The target is a bacterial CheW-like domain-containing protein.

Target sequence: MNQLLPFKLGTEVYALELPEIQEVVENPQIHDLPGAPETLAGAIAFHGRIVPVVDLPLLLGFPAGNRFDRLIVLSDRHGPMALWIDQMCPIMTLNLTHEILSQSSSEADCIRGVLNCQGEIISLLDIDQLQAKLEQLCAGTGG

Starting minibinder: PSLEEMQERRGEGFRWLLRMFERVLPGEEAEKAMEKLFEKLEEEEKEEERRGRRRRYRLARLR

Every structure and binding outcome described here is a computational prediction, not a measurement.

## Mutant 1: positions 11, 14, 20 and 41

Gly11Tyr + Phe14Pro + Met20Phe + Leu41Met is predicted to bind far worse than the starting design, our first baseline. In that design, binder Phe14 and Leu41 rest on target Ile50, Met20 lies against target Pro37, Leu40 and Cys138, and Gly11 grazes target Arg49. The mutant has no reliable docked position. Proline is a plausible culprit, since it removes an aromatic side chain and can disturb the second helix, but the edits cannot be separated.

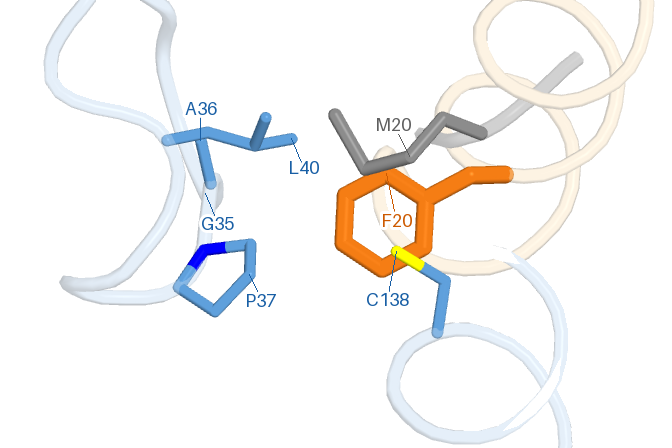
Met20Phe near target Pro37, Leu40 and Cys138, with the old side chain in gray, the new one in orange and target residues in blue. In every panel, a dashed line is a polar contact in that particular model; the text counts only contacts that most of the models share.

## Mutant 2: positions 8, 9, 13 and 41

Glu8Asp + Arg9Leu + Gly13Asp + Leu41Glu gives a much poorer predicted binder, with no trustworthy pose. Binder Glu8 and Arg9 only brush target Arg49, while Gly13 sits near target Ile50, Pro52 and Pro80, and Leu41 covers target His31 and Ile50. Carboxylates at 13 and 41 would bring charge to a largely nonpolar surface, which may explain the loss, though neither is tested alone.

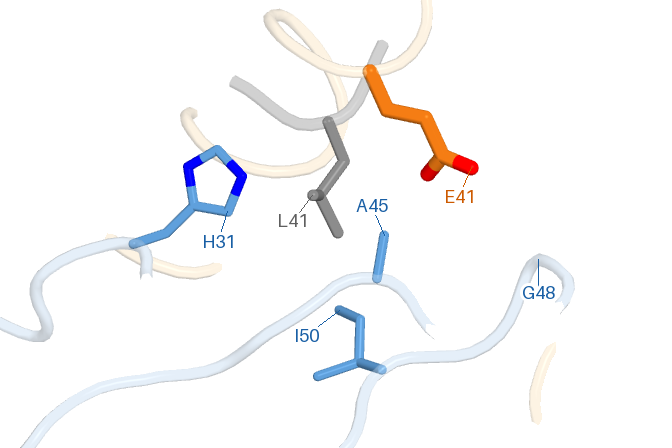
Leu41Glu, laid onto the earlier design's pose, near target His31, Ala45 and Ile50.

## Mutant 3: positions 8, 19, 20 and 23

With Glu8Gln + Arg19Tyr + Met20Val + Arg23Asn, the design is predicted to bind far worse. Binder Arg19 and Arg23 form salt bridges with target Glu135 in the baseline, and neither replacement is positively charged. Valine also has less reach than Met20 toward target Pro37, Leu40 and Cys138. Either loss could matter, but the placement is too uncertain to show new contacts.

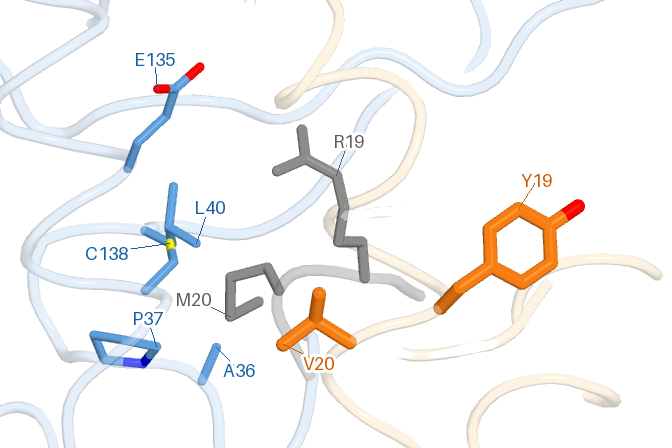
Met20Val and Arg19Tyr beside target Pro37, Leu40, Glu135 and Cys138.

## Mutant 4: positions 11, 16, 19 and 23

Gly11Glu + Trp16Tyr + Arg19His + Arg23Gln is a far poorer predicted binder and does not dock convincingly. Binder Trp16 does two jobs in the baseline, covering target Leu40 and Pro52 and donating a hydrogen bond to target Glu135. Tyrosine has a smaller ring and puts its donor elsewhere. Both arginines paired with Glu135 also go, so the loss may be cumulative.

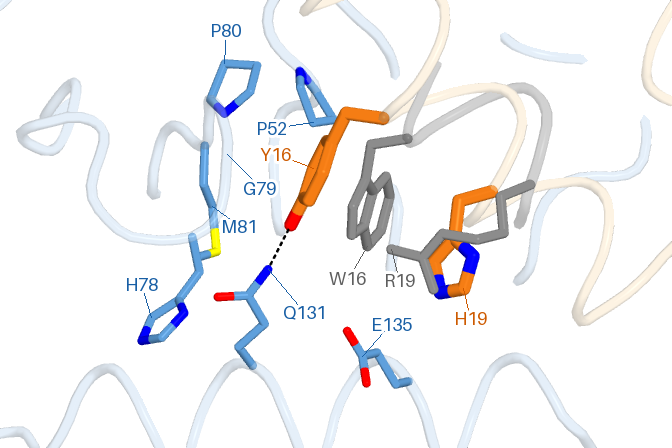
Trp16Tyr and Arg19His near target Pro52, Pro80, Gln131 and Glu135.

## Mutant 5: position 10

Arg10Asp alone is predicted to bind much worse. Binder Arg10 hydrogen-bonds to the backbone of target Gly48, lies along target Ile50 and makes a backbone-to-backbone hydrogen bond with it. With aspartate, no dependable pose remains. A short, negative side chain probably suits neither the nonpolar isoleucine nor the nearby backbone carbonyls.

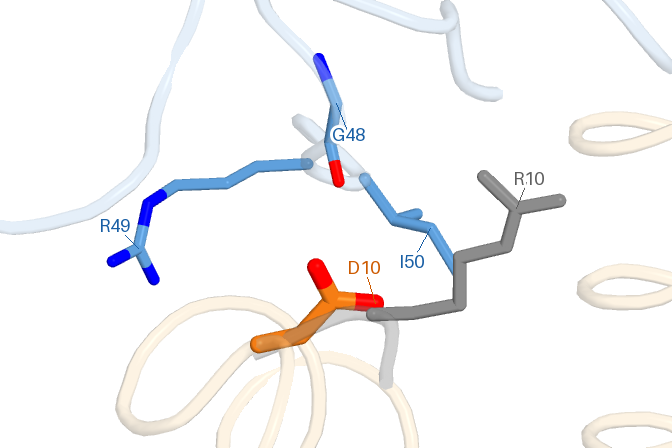
Arg10Asp beside target Gly48, Arg49 and Ile50.

## Mutant 6: position 12

For Glu12Arg, the prediction is far worse binding. Binder Glu12 leans on target Pro80 without a salt bridge, yet the arginine version cannot be placed reliably. That modest contact does not explain so large a drop. One possibility lies within the binder, since a positive charge at the start of a helix is generally less stabilizing than a negative one.

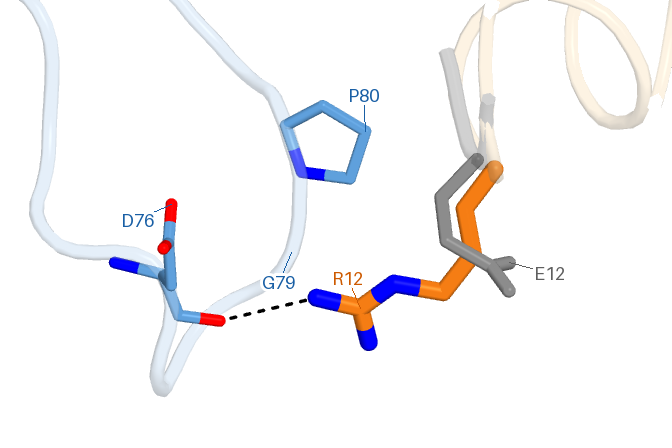
Glu12Arg near target Asp76, Gly79 and Pro80.

## Mutant 7: positions 40, 48, 56 and 58

Lys40Asp + Glu48Trp + Arg56Thr + Arg58Asn is predicted to bind better, and all four edits enter the baseline. Binder Asp40 settles against target His31, which the lysine only skimmed. Where Arg56 had no lasting contact, Thr56 hydrogen-bonds to target Glu23 and touches target Val25. Trp48 and Asn58, like their predecessors, make no persistent contact.

The binder's tail also engages a target strand: Arg55 and Tyr57 form backbone hydrogen bonds with target Glu26 and Val24, respectively. This added surface may outweigh binder Val24 slipping off target Cys138, although no single edit can take the credit.

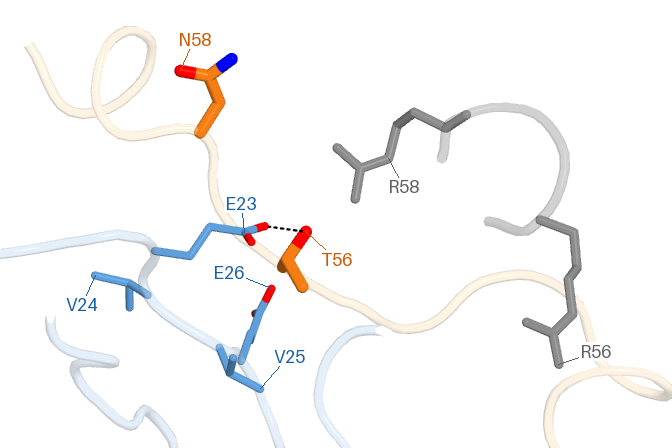
Arg56Thr and Arg58Asn along target Glu23, Val24, Val25 and Glu26, with the old binder laid onto the new pose.

## Mutant 8: positions 10, 25, 57 and 62

Arg10Met + Leu25Met + Tyr57Leu + Leu62Glu makes a much poorer predicted binder. Binder Met10 keeps the packing and backbone bond with target Ile50 but loses the bond to target Gly48. Met25, like the leucine, just grazes target Pro34 and Gly35.

The larger change is in the binder's tail. Leu57 loses the tyrosine's bonds to target Val24 and Glu26, Glu62 loses a faint touch on target Val24 and Ile91, and Arg55, Thr56 and Leu59 also give up contacts. This release may contribute to the drop.

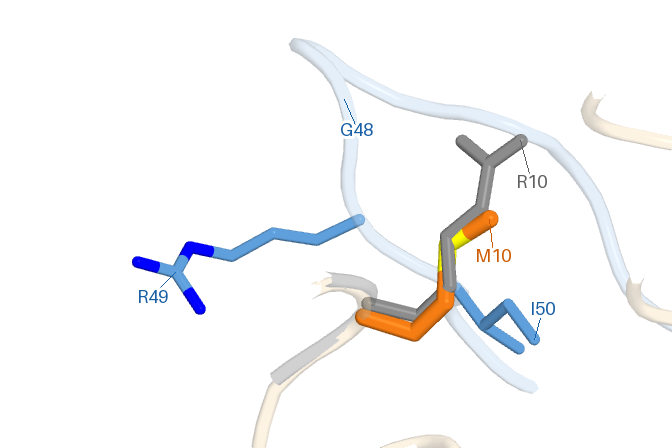
Arg10Met beside target Gly48, Arg49 and Ile50.

## Mutant 9: position 37

Leu37Met is predicted to bind far worse, despite being a conservative edit. Binder Leu37, on the third helix, nestles among target Leu33, Ala43 and Ile50, whereas the methionine version has no credible pose. Both side chains are hydrophobic, so the site probably needs leucine's compact, branched shape.

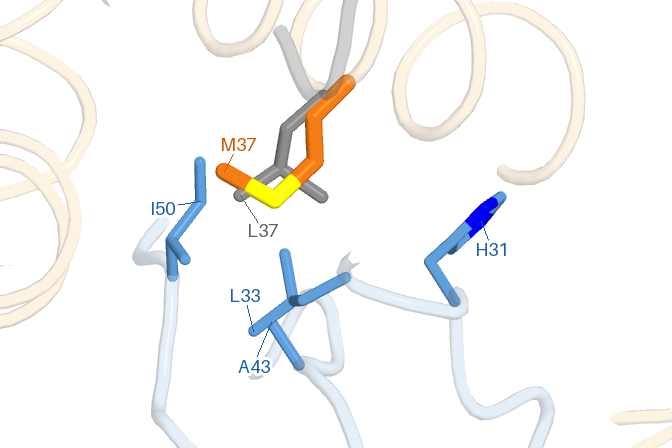
Leu37Met among target His31, Leu33, Ala43 and Ile50.

## Mutant 10: position 21

Phe21Met yields a better predicted binder and is carried into the baseline. Binder Met21 keeps the phenylalanine's contacts with target Leu33 and Ala36 and adds Gly35. Nearby, binder Leu17 reaches target Leu40, Met20 meets target Glu135, and Arg23 trades its salt bridge with Glu135 for a bond to that residue's backbone. Closer engagement with this target loop, along with a small resettling of the helix, may account for the gain.

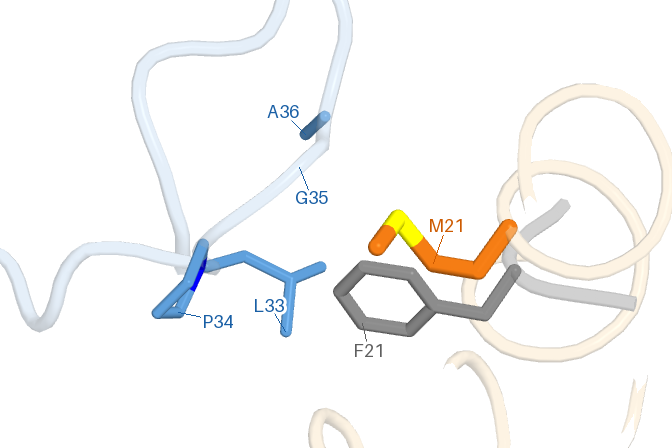
Phe21Met against target Leu33, Pro34, Gly35 and Ala36.

## Mutant 11: position 10

Arg10Lys is predicted to bind about as well as the baseline, which keeps its arginine. Binder Lys10 preserves the packing and backbone bond with target Ile50. The bond to target Gly48 disappears, and binder Glu44 stops packing against target His31. Set beside the aspartate result, this suggests that a long, positive side chain suffices and that the Gly48 bond is dispensable.

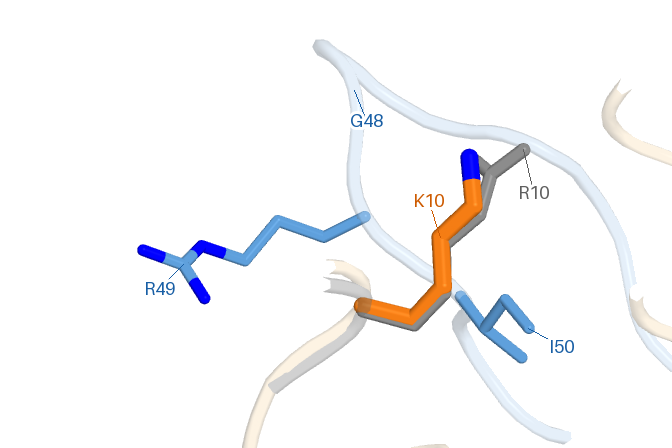
Arg10Lys next to target Gly48, Arg49 and Ile50.

## Mutant 12: position 41

With Leu41Val, the design is predicted to bind better, and this becomes the baseline. Binder Val41 still touches target His31, Ala45 and Ile50 but gives up the leucine's contact with Ile44, while binder Leu17 leaves target Leu40. The contacts alone do not explain the gain. Perhaps a smaller nonpolar side chain lets the helix sit more comfortably, which would be consistent with the longer methionine and glutamate appearing in poor multi-edit mutants.

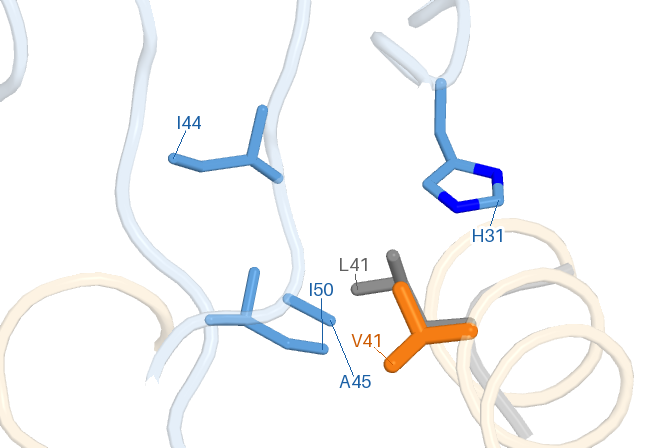
Leu41Val near target His31, Ile44, Ala45 and Ile50.

## Mutant 13: position 21

Met21Tyr leaves predicted binding essentially unchanged, so methionine stays. Binder Tyr21 keeps the contacts with target Leu33 and Ala36, adds Pro34, and hydrogen-bonds to the backbone of Leu33 and Pro34. Possibly offsetting this, binder Val24, Leu25 and Asp40 lose contact with target Cys138, Gly35 and His31, respectively. An aromatic ring evidently fits here, so methionine's earlier advantage over phenylalanine is unlikely to be just a matter of size.

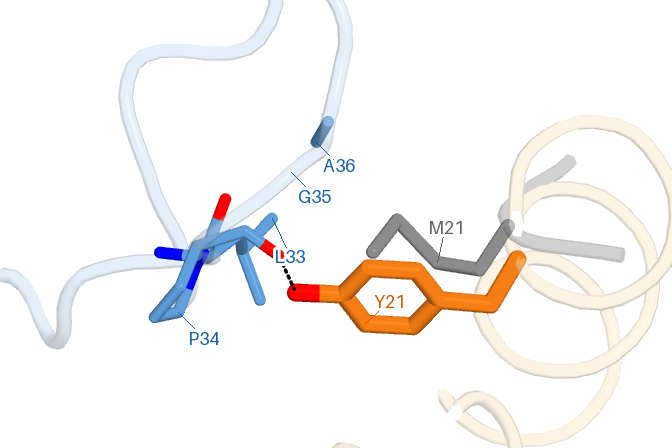
Met21Tyr alongside target Leu33, Pro34, Gly35 and Ala36.

## Mutant 14: positions 10, 20, 40 and 58

Arg10Val + Met20Phe + Asp40Asn + Asn58Tyr is a far poorer predicted binder. Binder Val10 still touches target Ile50 but loses the hydrogen bonds to it and to target Gly48. Phe20 keeps target Cys138 and exchanges Glu135 for Pro37, while Asn40 stays on target His31. Tyr58 leaves target Glu23 and forms hydrogen bonds with target Val24 and Glu26.

Those new tail bonds do not rescue the design. The missing backbone bond at position 10 is a reasonable suspect, since the tolerated lysine keeps it, but Phe20 could also contribute.

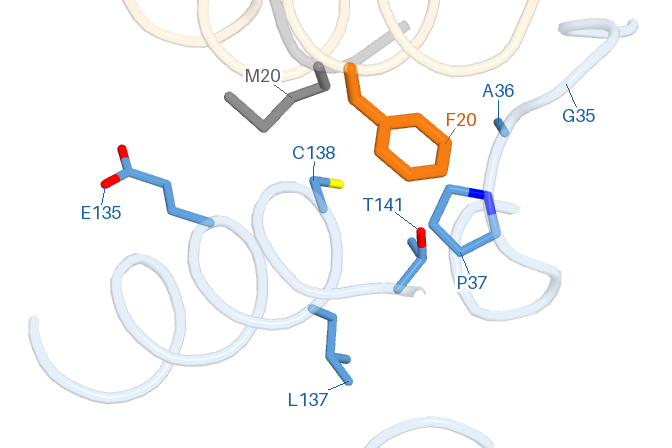
Met20Phe near target Pro37, Glu135 and Cys138.

## Mutant 15: position 55

Arg55Gly is neither a better nor a poorer predicted binder, and the edit is not kept. In this baseline, binder Arg55 no longer holds a consistent contact with the target, and glycine makes none either. The side chain appears to contribute little.

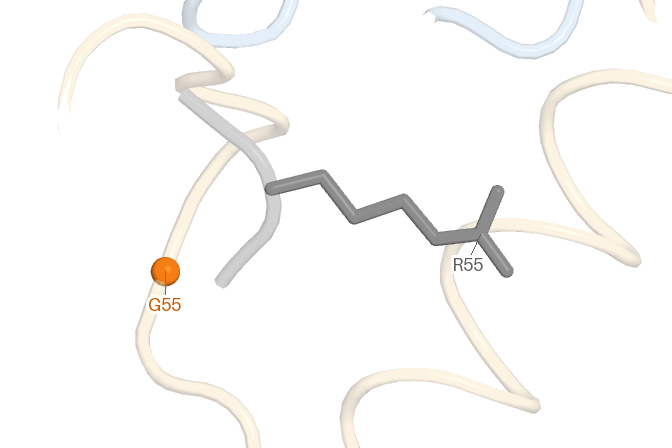
Arg55Gly, with the old binder laid onto the new pose and no target residue close enough to be drawn.

## Mutant 16: position 37

Leu37Lys is predicted to bind much worse. Binder Leu37 is now surrounded by target His31, Leu33, Ala43 and Ile50, and with lysine the complex has no well-defined arrangement. Lysine shares methionine's lack of branching and adds a charge that would be costly to bury, supporting the idea that this pocket demands both shape and hydrophobicity.

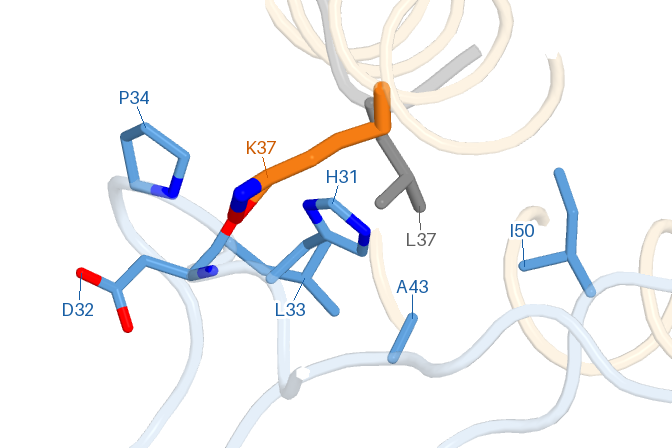
Leu37Lys among target His31, Leu33, Ala43 and Ile50.

## Mutant 17: position 12

For Glu12Pro, predicted binding is about the same, so the baseline stands. Binder Pro12 rests against target Pro80, which the glutamate now only brushes. Proline is often comfortable in a helix's first turn, which may be why it is tolerated. A negative charge therefore seems unnecessary here, even though arginine fared badly on an earlier baseline.

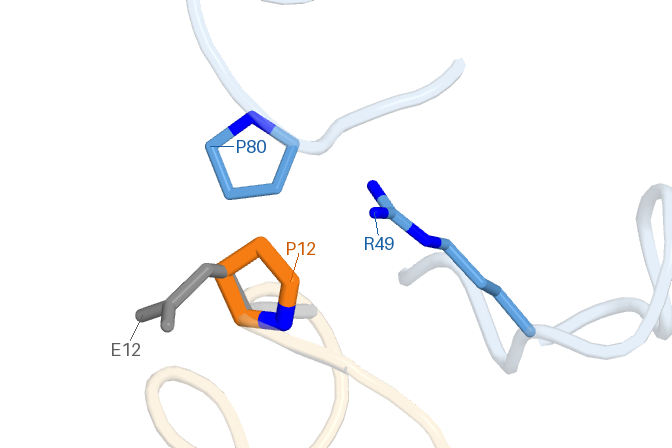
Glu12Pro near target Arg49 and Pro80.

## Mutant 18: position 24

Val24Ile is predicted to bind on a par with the baseline and is not adopted. Binder Ile24 touches target Pro37 and Cys138 just as valine does, while binder Leu25 loses contact with target Gly35. The extra carbon seems to fit without reaching anything useful.

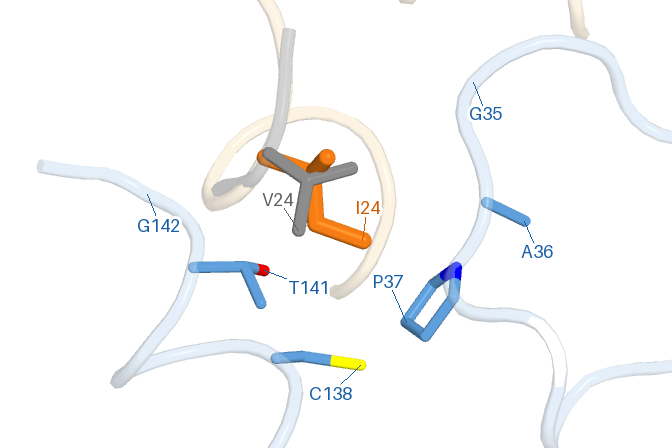
Val24Ile beside target Pro37 and Cys138.

## What this target wants

The best design overall is mutant 12, which carries Phe21Met + Lys40Asp + Leu41Val + Glu48Trp + Arg56Thr + Arg58Asn. It is predicted to bind far better than the starting design, with a confidently modelled interface.

Final sequence: PSLEEMQERRGEGFRWLLRMMERVLPGEEAEKAMEKLFEDVEEEEKEWERRGRRRTYNLARLR

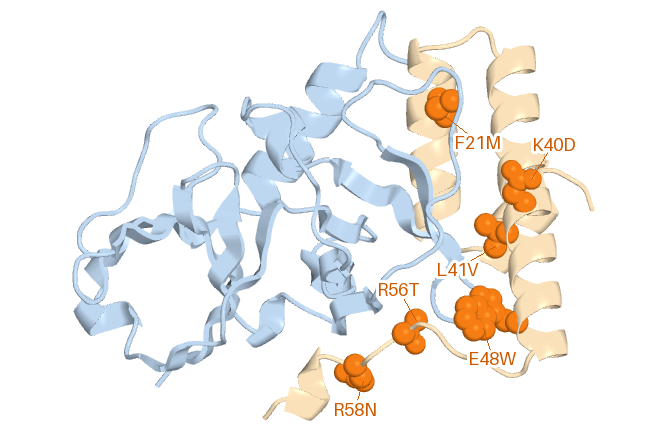
The whole final complex, with the target in pale blue, the binder in pale orange and side chains that differ from the start as orange spheres.

The predictions favor nonpolar coverage of target Leu33, Ala43, Ala45 and Ile50. On the binder's third helix, that means leucine at 37 and a small valine at 41, with Asp40 and Glu44 meeting target His31. Position 10 favors arginine or lysine, and both it and binder Phe14 pair with the backbone of target Ile50.

On the binder's second helix, Trp16 spans target Leu40, Pro52 and Leu134 and hydrogen-bonds to Glu135, while Leu17 covers target Leu33 and Pro52. Met20 and either valine or isoleucine at 24 meet target Cys138. Position 21 does well with methionine or tyrosine against the target's Leu33 to Ala36 loop. Phe14, Trp16 and Met20 are only replaced alongside other edits, so keeping them is prudent rather than proven.

The binder's tail ends up with Asn58 on target Glu23 and Leu62 on target Ile91, but its contacts shift between designs and are a less certain guide. The clearest things to avoid, according to the predictions, are aspartate at binder position 10, arginine at 12, and methionine or lysine at 37.